Scientist: Here are the two starting sequences, with residues numbered sequentially along each chain. The target is a DUF6508 domain-containing protein from Bacillota, and the binder is an antibody Fv.
Target: MPYVNYGREAITFEKAVYKFVDEHPEYDMKNYGEILEKVGIEWGINSMESAIVDDLDARTVLALLIGAIRADRFCEGALLGFMKSGAIQRWLVRLKELDL
Starting design, heavy and light chains: VH: EVQLVESGAEVKKPGASVKVSCKASGYTFVEDVIHWVRQAPGQRLEWMGWINDDLRLTKYSQKFQDRVTITRDTSASTAYMELSSLRSEDTAIYYCARHDSWGYIGGRFRDVDFLEYWGQGTLVTVSS VL: QSALTQPASVSGSPGQSITISCTGTSSDIGGYDSVSWFQQHPGKAPKLMLYDVSNRASGVSSRFSGSKSGNTASLTISGLQAEDEADYYCSSRGRNAQYVFGGGTKLTVL

A model of the two together, with the target as the first chain:
């Protein structure tokens, strides 16, 4: 009987995001926390899930992705929660709108 | 340079509490994770817990969760570990250790928890 | 809860290679790529040697290397030197962001 494991999907996604960011240092993702602070987004599950991305640039939306991945490190299941709530999908849609 | 300086050695009686401090310098204290690790004489390292102030989260080892409290005072650049209901087997060196909460290592993002910086250790002796 | 399993001691002669094993479960070493190795000389705090299974910490000699297969991680020290004589600990992330250390290995250089 097949068994759906969201943890494995989250790990695959996490690795893909890290790979992209490693290949594109121009986005300055080492400072992702500072980037989020400048637009008034706290690094926290509730704050990030409710973030309105319509006016955010690519660098800031990438910072949300990195922030979500890093939150999962300390609160296991946080990244999967961002996926299930639709936050990750909204952020990816915004990145596609910005031609990424 | 990053430094972690712990408070001095303590001698306690069984049933008392101890609070060890860990003062950080040489970096911005609000972007890190502080771990507490102890080592009884001649014994292995034991992880006690961590605090991540950015996420306002604390995690404790199951062994210690009923007796340990980890806190921080950002204005003083100091983390604290308090262990209550002390027993003779709590005699150990207590270390604080640090890594950044943002995971940026060697010019790259990594999914890592590396404890690069350690305090000098605080000896707590519990004797009857 | 349970410590990672390391051999109690390992020995080697100067110039040789030695390997220290660190065995856990699918809930720690097998499930995460967060294995670290620490060197501890008597009376000193632990020093990070390797992190993320195989990455050397800043300033650590290329004589130190790491790997993982299944639930077992390994630290290899090549070109053994007298100053390598120390206690070595592995650690890993576990479930629910818990952490666990190995029981430690005393390396003797003969």
């Amino acid at each position: 009987m097949p068994y759906v494991n969201y943890g494995r999907e989250a790990i695959t996604f996490e690795k893909a995001v890290y790979k992209f960011v490693d290949e594109h240092p121009e986005y300055d993702m080492k400072n992702y926390g500072e980037i989020l602070e400048k637009v008034g987004i706290e690094w926290g599950i509730n704050s990030m899930e409710s973030a309105i991305v319509d006016d955010l640039d690519a660098r800031t939306v990438l910072a949300l992705l990195i922030g979500a991945i890093r939150a999962d490190r300390f609160c296991e299941g946080a990244l999967l929660g961002f996926m299930k709530s639709g936050a990750i999908q909204r952020w990816l849609v915004r990145l596609k709108e910005l031609d990424l | 340079e990053v430094q972690l300086v712990e408070s001095g050695a303590e001698v306690k009686k069984p049933g008392a509490s101890v609070k060890v401090s860990c003062k950080a310098s040489g970096y911005t204290f609000v972007e890190d994770v502080i771990h507490w690790v102890r080592q009884a004489p001649g014994q292995r390292l034991e992880w006690m817990g961590w605090i991540n102030d950015d996420l306002r989260l604390t995690k404790y080892s199951q062994k210690f969760q009923d007796r340990v409290t980890i806190t921080r005072d950002t204005s003083a650049s100091t983390a604290y570990m308090e262990l209550s209901s002390l027993r003779s087997e709590d005699t150990a060196i207590y270390y604080c250790a640090r890594h950044d909460s943002w995971g940026y290592i060697g010019g790259r993002f990594r999914d890592v928890d590396f404890l690069e910086y350690w305090g000098q250790g605080t000896l707590v002796t519990v004797s009857s | 809860q349970s410590a990672l399993t390391q051999p109690a001691s390992v020995s080697g002669s100067p110039g040789q290679s030695i390997t220290i094993s660190c065995t856990g479960t699918s809930s720690d070493i097998g499930g995460y790529d967060s294995v670290s190795w620490f060197q501890q000389h008597p009376g000193k705090a632990p020093k990070l040697m390797l992190y993320d299974v195989s990455n050397r910490a800043s300033g650590v000699s290329s004589r130190f290397s790491g790997s993982k297969s299944g639930n077992t991680a390994s630290l290899t020290i090549s070109g053994l030197q007298a100053e390598d004589e120390a206690d070595y600990y592995c650690s890993s992330r576990g479930r629910n962001a818990q952490y666990v250390f190995g029981g430690g290995t005393k390396l003797t250089v003969l």
Where does the antibody sit?

Colleague: On a surface built from helices and the loops between them. One part is greasy and aromatic: the target's Y18, V21, Y32, I66 and F74, with W43 on a nearby loop. Around it are charges, basic at K30, R70 and R73, acidic at D22, E42 and E76. The heavy chain covers most of this, and the light chain reaches the edge near R73 and E76. Nothing here is measured: the structures are modelled, and each effect comes from comparing how a structure prediction model rates the interface before and after a change.

Scientist: Round one is heavy L55D, in CDR-H2. It swaps a greasy side chain for a charged one. What happens?

Colleague: It is predicted to destabilize the complex, so the starting design stays the incumbent. L55 rests against the target's W43, A71 and F74. With D55 the model settles on no reliable pose, so there are no new contacts to read. The likely reason is that a charged carboxylate is a poor match for a greasy, aromatic patch.

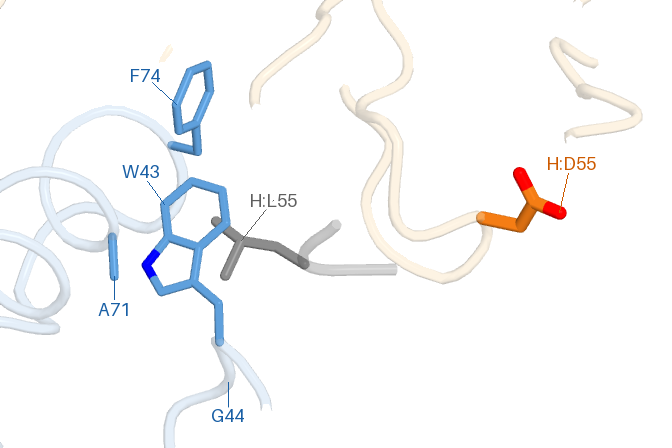
Close-up of heavy L55D laid onto the earlier design's pose, with the old side chain in gray, the new one in orange and target residues W43, G44, A71 and F74 in blue. The close-ups each come from a single predicted structure, whose polar contacts are dashed; the text goes by what most predictions agree on, which may be fewer bonds.

Scientist: Round two pairs heavy L57S, also in CDR-H2, with light A97V in CDR-L3. One side chain becomes polar, the other slightly bulkier. Does the pair help?

Colleague: No, the pair is predicted to be harmful, and the incumbent stands. L57 only grazes the target's F74 and C75, while light A97 sits directly against F74. The variant's pose is too uncertain to show what replaces those contacts. Losing greasy surface at position 57 may contribute, but the two substitutions are not separated here.

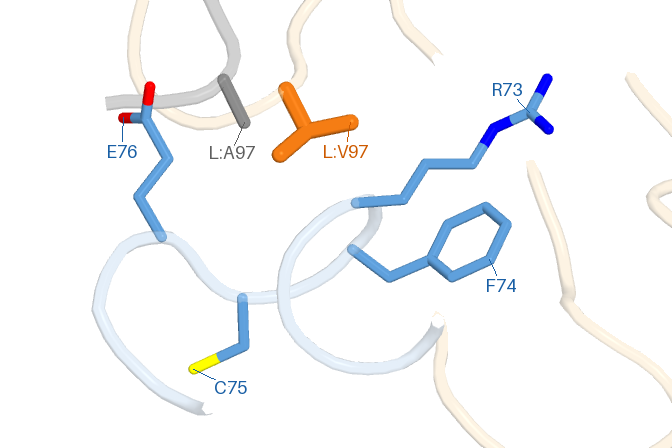
Close-up of light A97V, with target residues R73, F74, C75 and E76.

Scientist: Round three makes four heavy-chain substitutions at once: V33L/L55D/Y104P/R110L. They span CDR-H1, CDR-H2 and CDR-H3. How does the set fare?

Colleague: It is predicted to destabilize the complex, and nothing is carried forward. In the incumbent, V33 touches the target's F74, L55 covers W43, A71 and F74, Y104 lies on K30, and R110 comes only marginally near Y18 and R70. None of the replacements can be placed reliably. L55D is already harmful alone, so its charge probably contributes; the shares of the other three stay unknown.

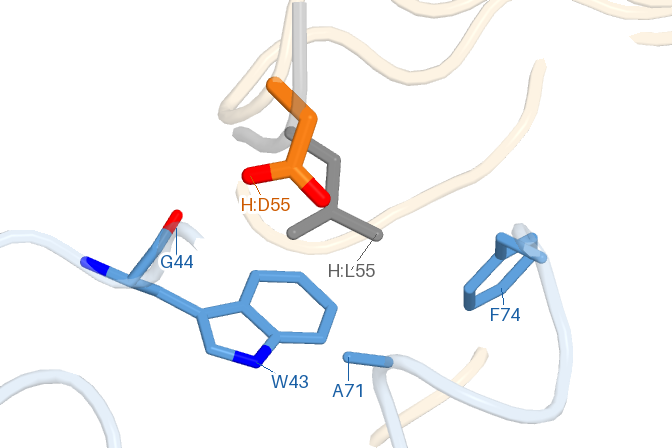
Close-up of heavy L55D from the four-part variant, laid onto the earlier design's pose, with target residues W43, G44, A71 and F74.

Scientist: Round four is heavy L57P/S101A, one substitution in CDR-H2 and one in CDR-H3. What does the model say?

Colleague: Harmful again, by prediction, and the incumbent is unchanged. L57 has its light contact with the target's F74 and C75, and S101 sits at the margin near Y32 and R70. The new pose can't be trusted in detail. Proline restricts the backbone, which could disturb CDR-H2, but the pair doesn't show which substitution costs more.

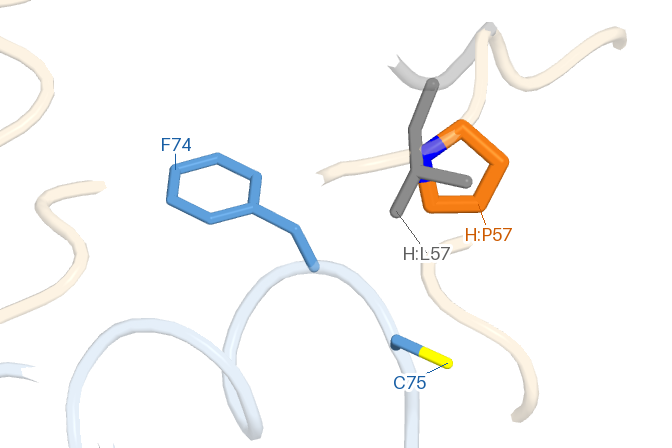
Close-up of heavy L57P laid onto the earlier design's pose, with target residues F74 and C75.

Scientist: Round five tests heavy R110L alone. A long, positively charged side chain in CDR-H3 becomes a greasy one. Is that tolerated?

Colleague: It isn't; the substitution is predicted to be harmful, and the incumbent holds. The contacts don't explain why. R110 makes only slight contact with the target's Y18 and R70, and L110 has no dependable placement to compare. The result says to be careful at this position without saying what the arginine does.

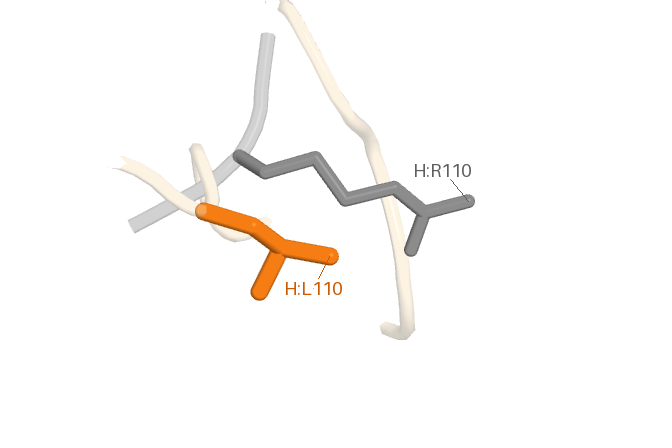
Close-up of heavy R110L, with no target residue close enough to be drawn.

Scientist: Round six is heavy D54S in CDR-H2. The side chain stays small but loses its negative charge. What is the effect?

Colleague: It is predicted to stabilize the complex, and by a large margin, so the design with S54 becomes the incumbent. Both D54 and S54 lie against the target's W43, so the contact itself survives. What changes is the charge, and an uncharged side chain probably sits more comfortably beside tryptophan's aromatic surface.

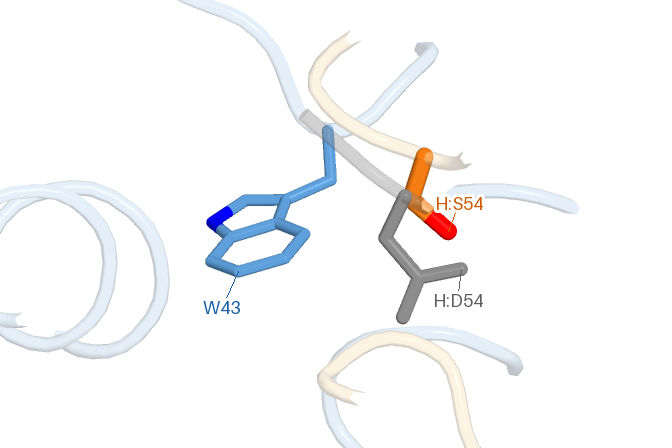
Close-up of heavy D54S, with target residue W43.

Scientist: Round seven, on the S54 design, is heavy D113Y, near the end of CDR-H3. An acid becomes a large aromatic. Better or worse?

Colleague: Worse: the model expects it to destabilize the complex, and the S54 design remains the incumbent. D113 lies near the target's R73, though only loosely in this pose, and Y113 finds no lasting partner. Heavy R56 gains a salt bridge with E37, but F109 loses contact with V21 and M29, and Y104 leaves K30. The inference is that an acid suits the neighborhood of a basic arginine better than a neutral ring does.

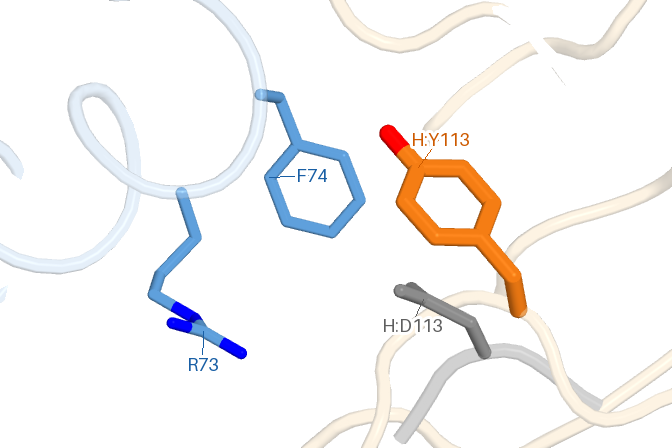
Close-up of heavy D113Y, with target residues R73 and F74.

Scientist: Round eight combines heavy F29L/D100H/S101K/D113L, one substitution in CDR-H1 and three in CDR-H3. Where does that land?

Colleague: It is predicted to be strongly harmful, and the incumbent stays. D100 and D113 both hover near the target's R73, the backbone of S101 hydrogen-bonds to R73, and F29 just reaches K30. The variant gives no pose firm enough to compare. Removing two acids and adding a lysine near a basic residue is a plausible cause, though the four can't be told apart.

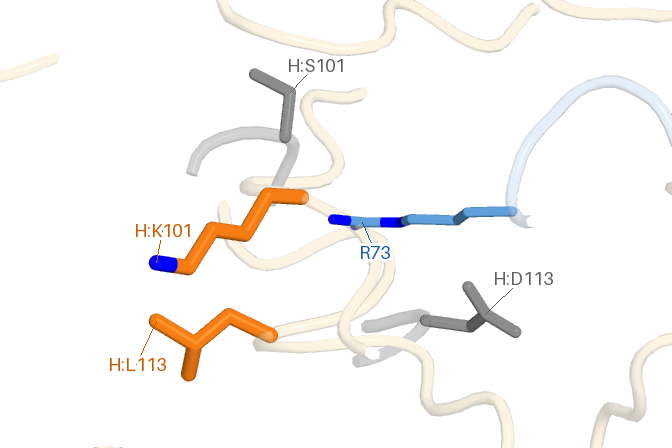
Close-up of heavy S101K and D113L laid onto the earlier design's pose, with target residue R73.

Scientist: Round nine is heavy W102F/F109L. Both substitutions shrink a greasy CDR-H3 side chain. What does the pair do?

Colleague: It is predicted to be helpful, and the incumbent now carries F102 and L109 along with S54. Before, F109 fills the site formed by the target's Y18, V21, M29, Y32, I66 and R70, while W102 merely brushes K30. Afterwards F102 takes over Y18, Y32, I66 and R70, and L109 moves to M29 and K30. D100 also gains a salt bridge with K30. The smaller ring at 102 may simply fit that site, but the two substitutions share the credit.

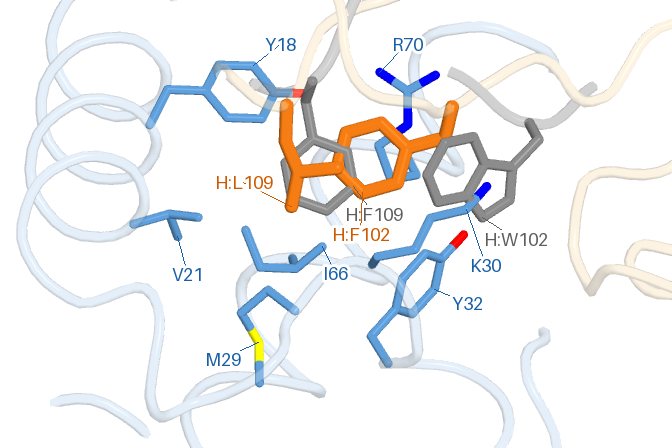
Close-up of heavy W102F and F109L, with target residues Y18, V21, M29, K30, Y32, I66 and R70.

Scientist: Round ten is heavy V30T/D100E. The first puts a hydroxyl in CDR-H1, the second lengthens an acid in CDR-H3. Any change?

Colleague: Practically none. The pair is predicted to be harmless, and without a gain it isn't carried forward. T30 stays on the target's Y32, adds G33, and its side chain hydrogen-bonds to G33's backbone. E100 keeps the salt bridge with K30, as expected when the charge is preserved. Elsewhere, light R95 loses its salt bridge with E76, so the gains and losses may offset each other.

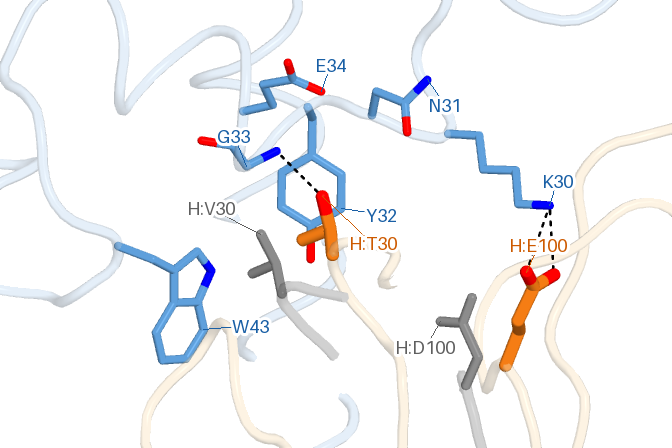
Close-up of heavy V30T and D100E, with target residues K30, N31, Y32, G33, E34 and W43.

Scientist: Round eleven moves to the light chain with A97R in CDR-L3. A tiny side chain becomes long and positive. How does the complex respond?

Colleague: Badly: the substitution is predicted to destabilize it by a wide margin, and the incumbent stands. A97 hardly meets the target's R73. R97 touches it fully and even hydrogen-bonds to its backbone, yet that places two positive charges side by side, and their repulsion probably outweighs the new contact. The salt bridges from heavy D100 to K30 and light R95 to E76 also disappear.

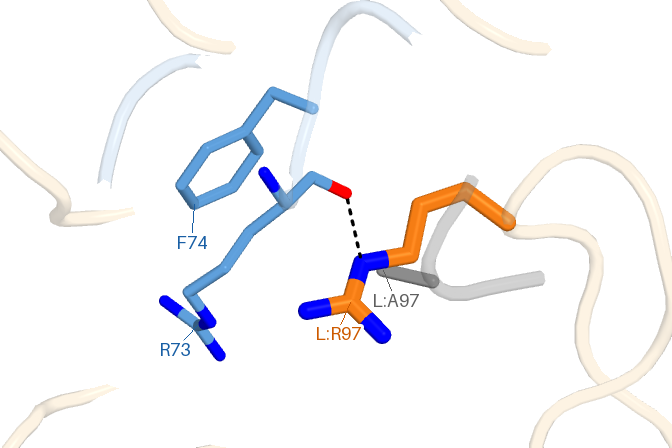
Close-up of light A97R, with target residues R73 and F74.

Scientist: Round twelve pairs heavy S54D with light N96S. The first returns CDR-H2 to its original acid, the second trims a polar side chain in CDR-L3. What is the outcome?

Colleague: Strongly harmful, by prediction, and the incumbent keeps S54 and N96. S54 lies on the target's W43, while D54 holds no stable contact. Light S96 still hydrogen-bonds to E76, so that link isn't simply lost. The whole pose shifts, and heavy E31 loses its contacts with Y32 and W43. The acid beside W43 is a reasonable suspect, given the benefit of removing it earlier, but this pair doesn't prove it.

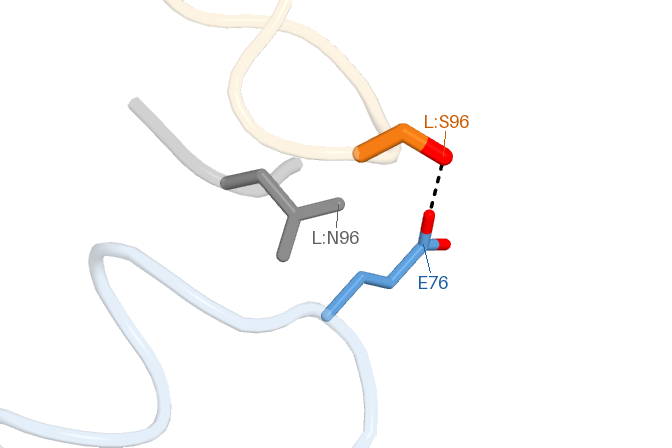
Close-up of light N96S, with the old binder laid onto the new pose and target residue E76.

Scientist: Round thirteen is heavy F102Q, alone. An aromatic ring in CDR-H3 gives way to a polar amide. Does it hold?

Colleague: It doesn't; the substitution is predicted to be harmful, so F102 stays in the incumbent. F102 sits among the target's Y18, Y32, I66 and R70, and Q102 keeps none of those contacts steadily. New links appear, including a salt bridge from heavy E31 to R73, but they don't make up for it. A polar side chain is likely a weak substitute for a ring in this largely aromatic site.

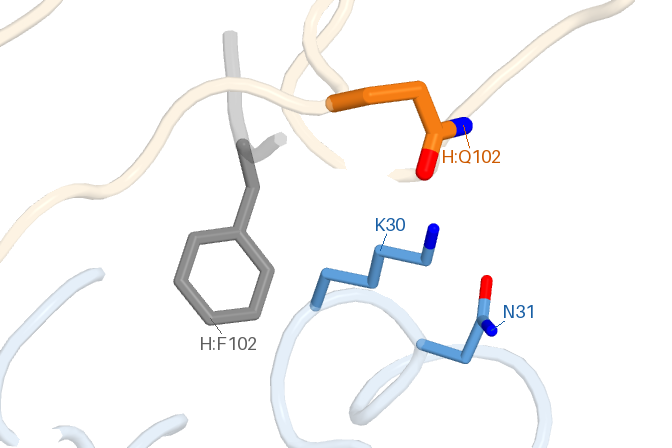
Close-up of heavy F102Q, with the old binder laid onto the new pose and target residues K30 and N31.

Scientist: Round fourteen changes four positions: heavy V33I/S54A/S101N and light G94Q. All are modest in size. What does the set do?

Colleague: It is predicted to stabilize the complex, and all four enter the incumbent. I33 still touches the target's F74, and A54 still lies on W43. N101 changes most: S101 offers only a backbone hydrogen bond to R70, while N101 keeps that, adds a side-chain hydrogen bond to R73, and covers R73 and F74. Light Q94 has no steady contact, as with G94. The extra reach of N101 is the clearest candidate for the gain, but the set isn't split.

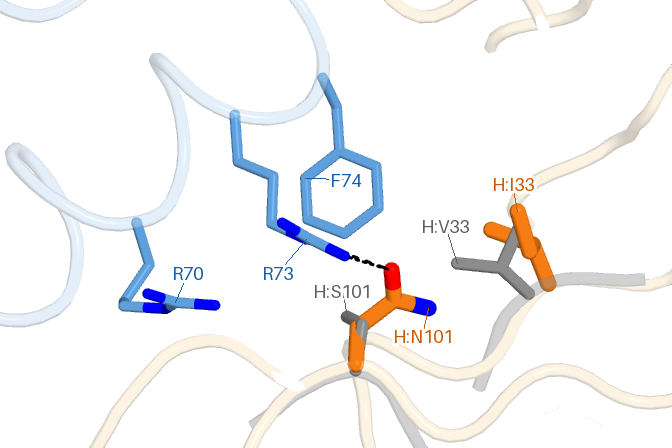
Close-up of heavy V33I and S101N, with target residues R70, R73 and F74.

Scientist: Round fifteen is light Y99M, at the end of CDR-L3. A ring becomes a flexible, greasy chain. What follows?

Colleague: A large predicted loss; the substitution is harmful and the incumbent stays. That is surprising from direct contacts, since Y99 only skims the target's R73 and M99 has no steady partner. The visible losses are on the heavy chain: F29 leaves K30, L57 leaves F74, and N101 drops its hydrogen bond to R73. Y99 may matter indirectly, but the contacts don't settle how.

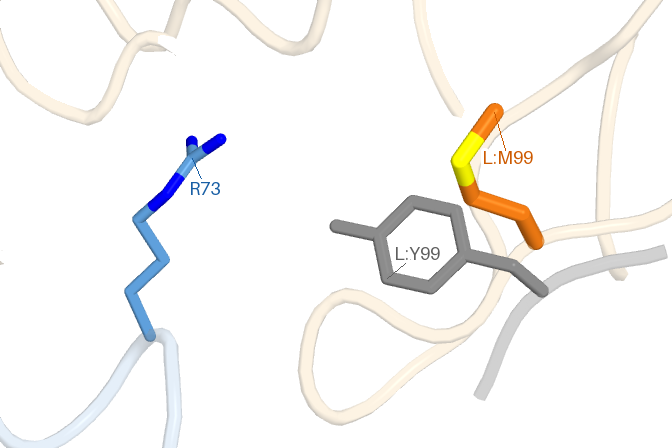
Close-up of light Y99M, with target residue R73.

Scientist: Round sixteen is heavy N101P/Y104I. Both are in CDR-H3, and both remove polar groups. Verdict?

Colleague: Predicted to be harmful, again by a wide margin, and neither is carried forward. P101 keeps the backbone hydrogen bond to the target's R70 and the contact with F74, but loses the hydrogen bond and packing at R73. I104 stays on K30, as Y104 does. Proline has no side-chain amide to replace asparagine's, which fits the loss at R73, though the pair leaves each share open.

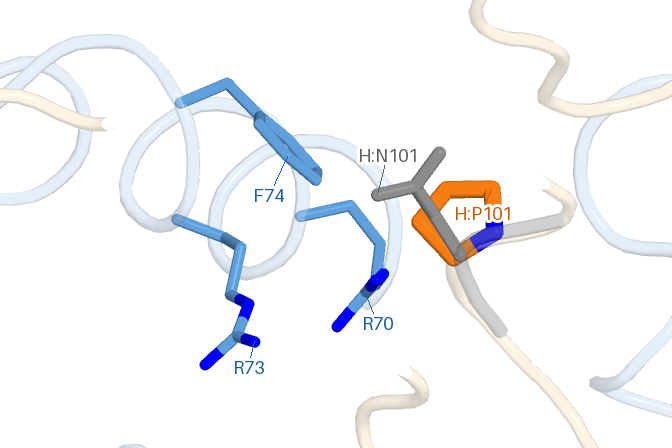
Close-up of heavy N101P, with target residues R70, R73 and F74.

Scientist: So which design comes out on top, and what does it carry?

Colleague: The one from round fourteen, predicted to be far better than the start. It differs by heavy V33I, D54A, S101N, W102F and F109L, plus light G94Q.
Final design, heavy and light chains: VH: EVQLVESGAEVKKPGASVKVSCKASGYTFVEDIIHWVRQAPGQRLEWMGWINDALRLTKYSQKFQDRVTITRDTSASTAYMELSSLRSEDTAIYYCARHDNFGYIGGRLRDVDFLEYWGQGTLVTVSS VL: QSALTQPASVSGSPGQSITISCTGTSSDIGGYDSVSWFQQHPGKAPKLMLYDVSNRASGVSSRFSGSKSGNTASLTISGLQAEDEADYYCSSRQRNAQYVFGGGTKLTVL

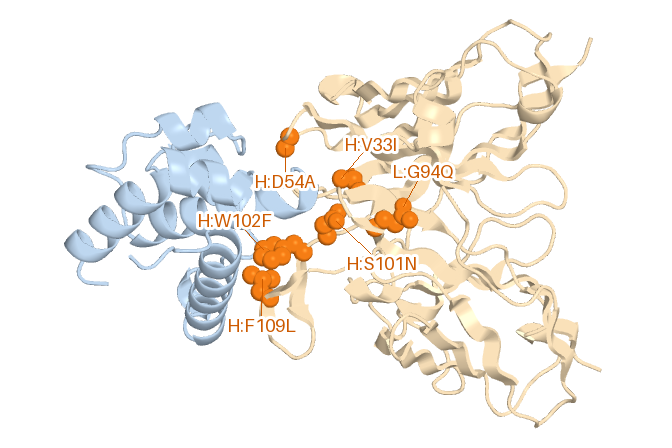
The whole final complex, target in pale blue and binder in pale orange, with the side chains that differ from the start as orange spheres.

Scientist: What does this target want from a binder?

Colleague: The predictions favor a greasy heavy-chain core with charges matched around it. At heavy 102 they favor phenylalanine among the target's Y18, Y32, I66 and R70; glutamine there is harmful alone, while the gain over tryptophan came together with L109. Beside W43, heavy 54 should be small and uncharged: serine helps alone, and alanine does well within a set. Heavy 55 should stay leucine, since aspartate is harmful alone. Leucine also looks preferable at 57, though serine and proline were only tried with partners.

Around R70 and R73, the model favors acids and hydrogen-bonding side chains. Keep D113, as tyrosine there is harmful alone, and D111, which pairs with both arginines but was never varied. N101 looks valuable, with the caution that it arrived in a set. Avoid adding positive charge near R73, as light A97R shows most clearly. Heavy R110 and light Y99 are also best left alone, even though their contacts don't explain why. Heavy 30 and 100 seem more forgiving, at least for threonine and glutamate together.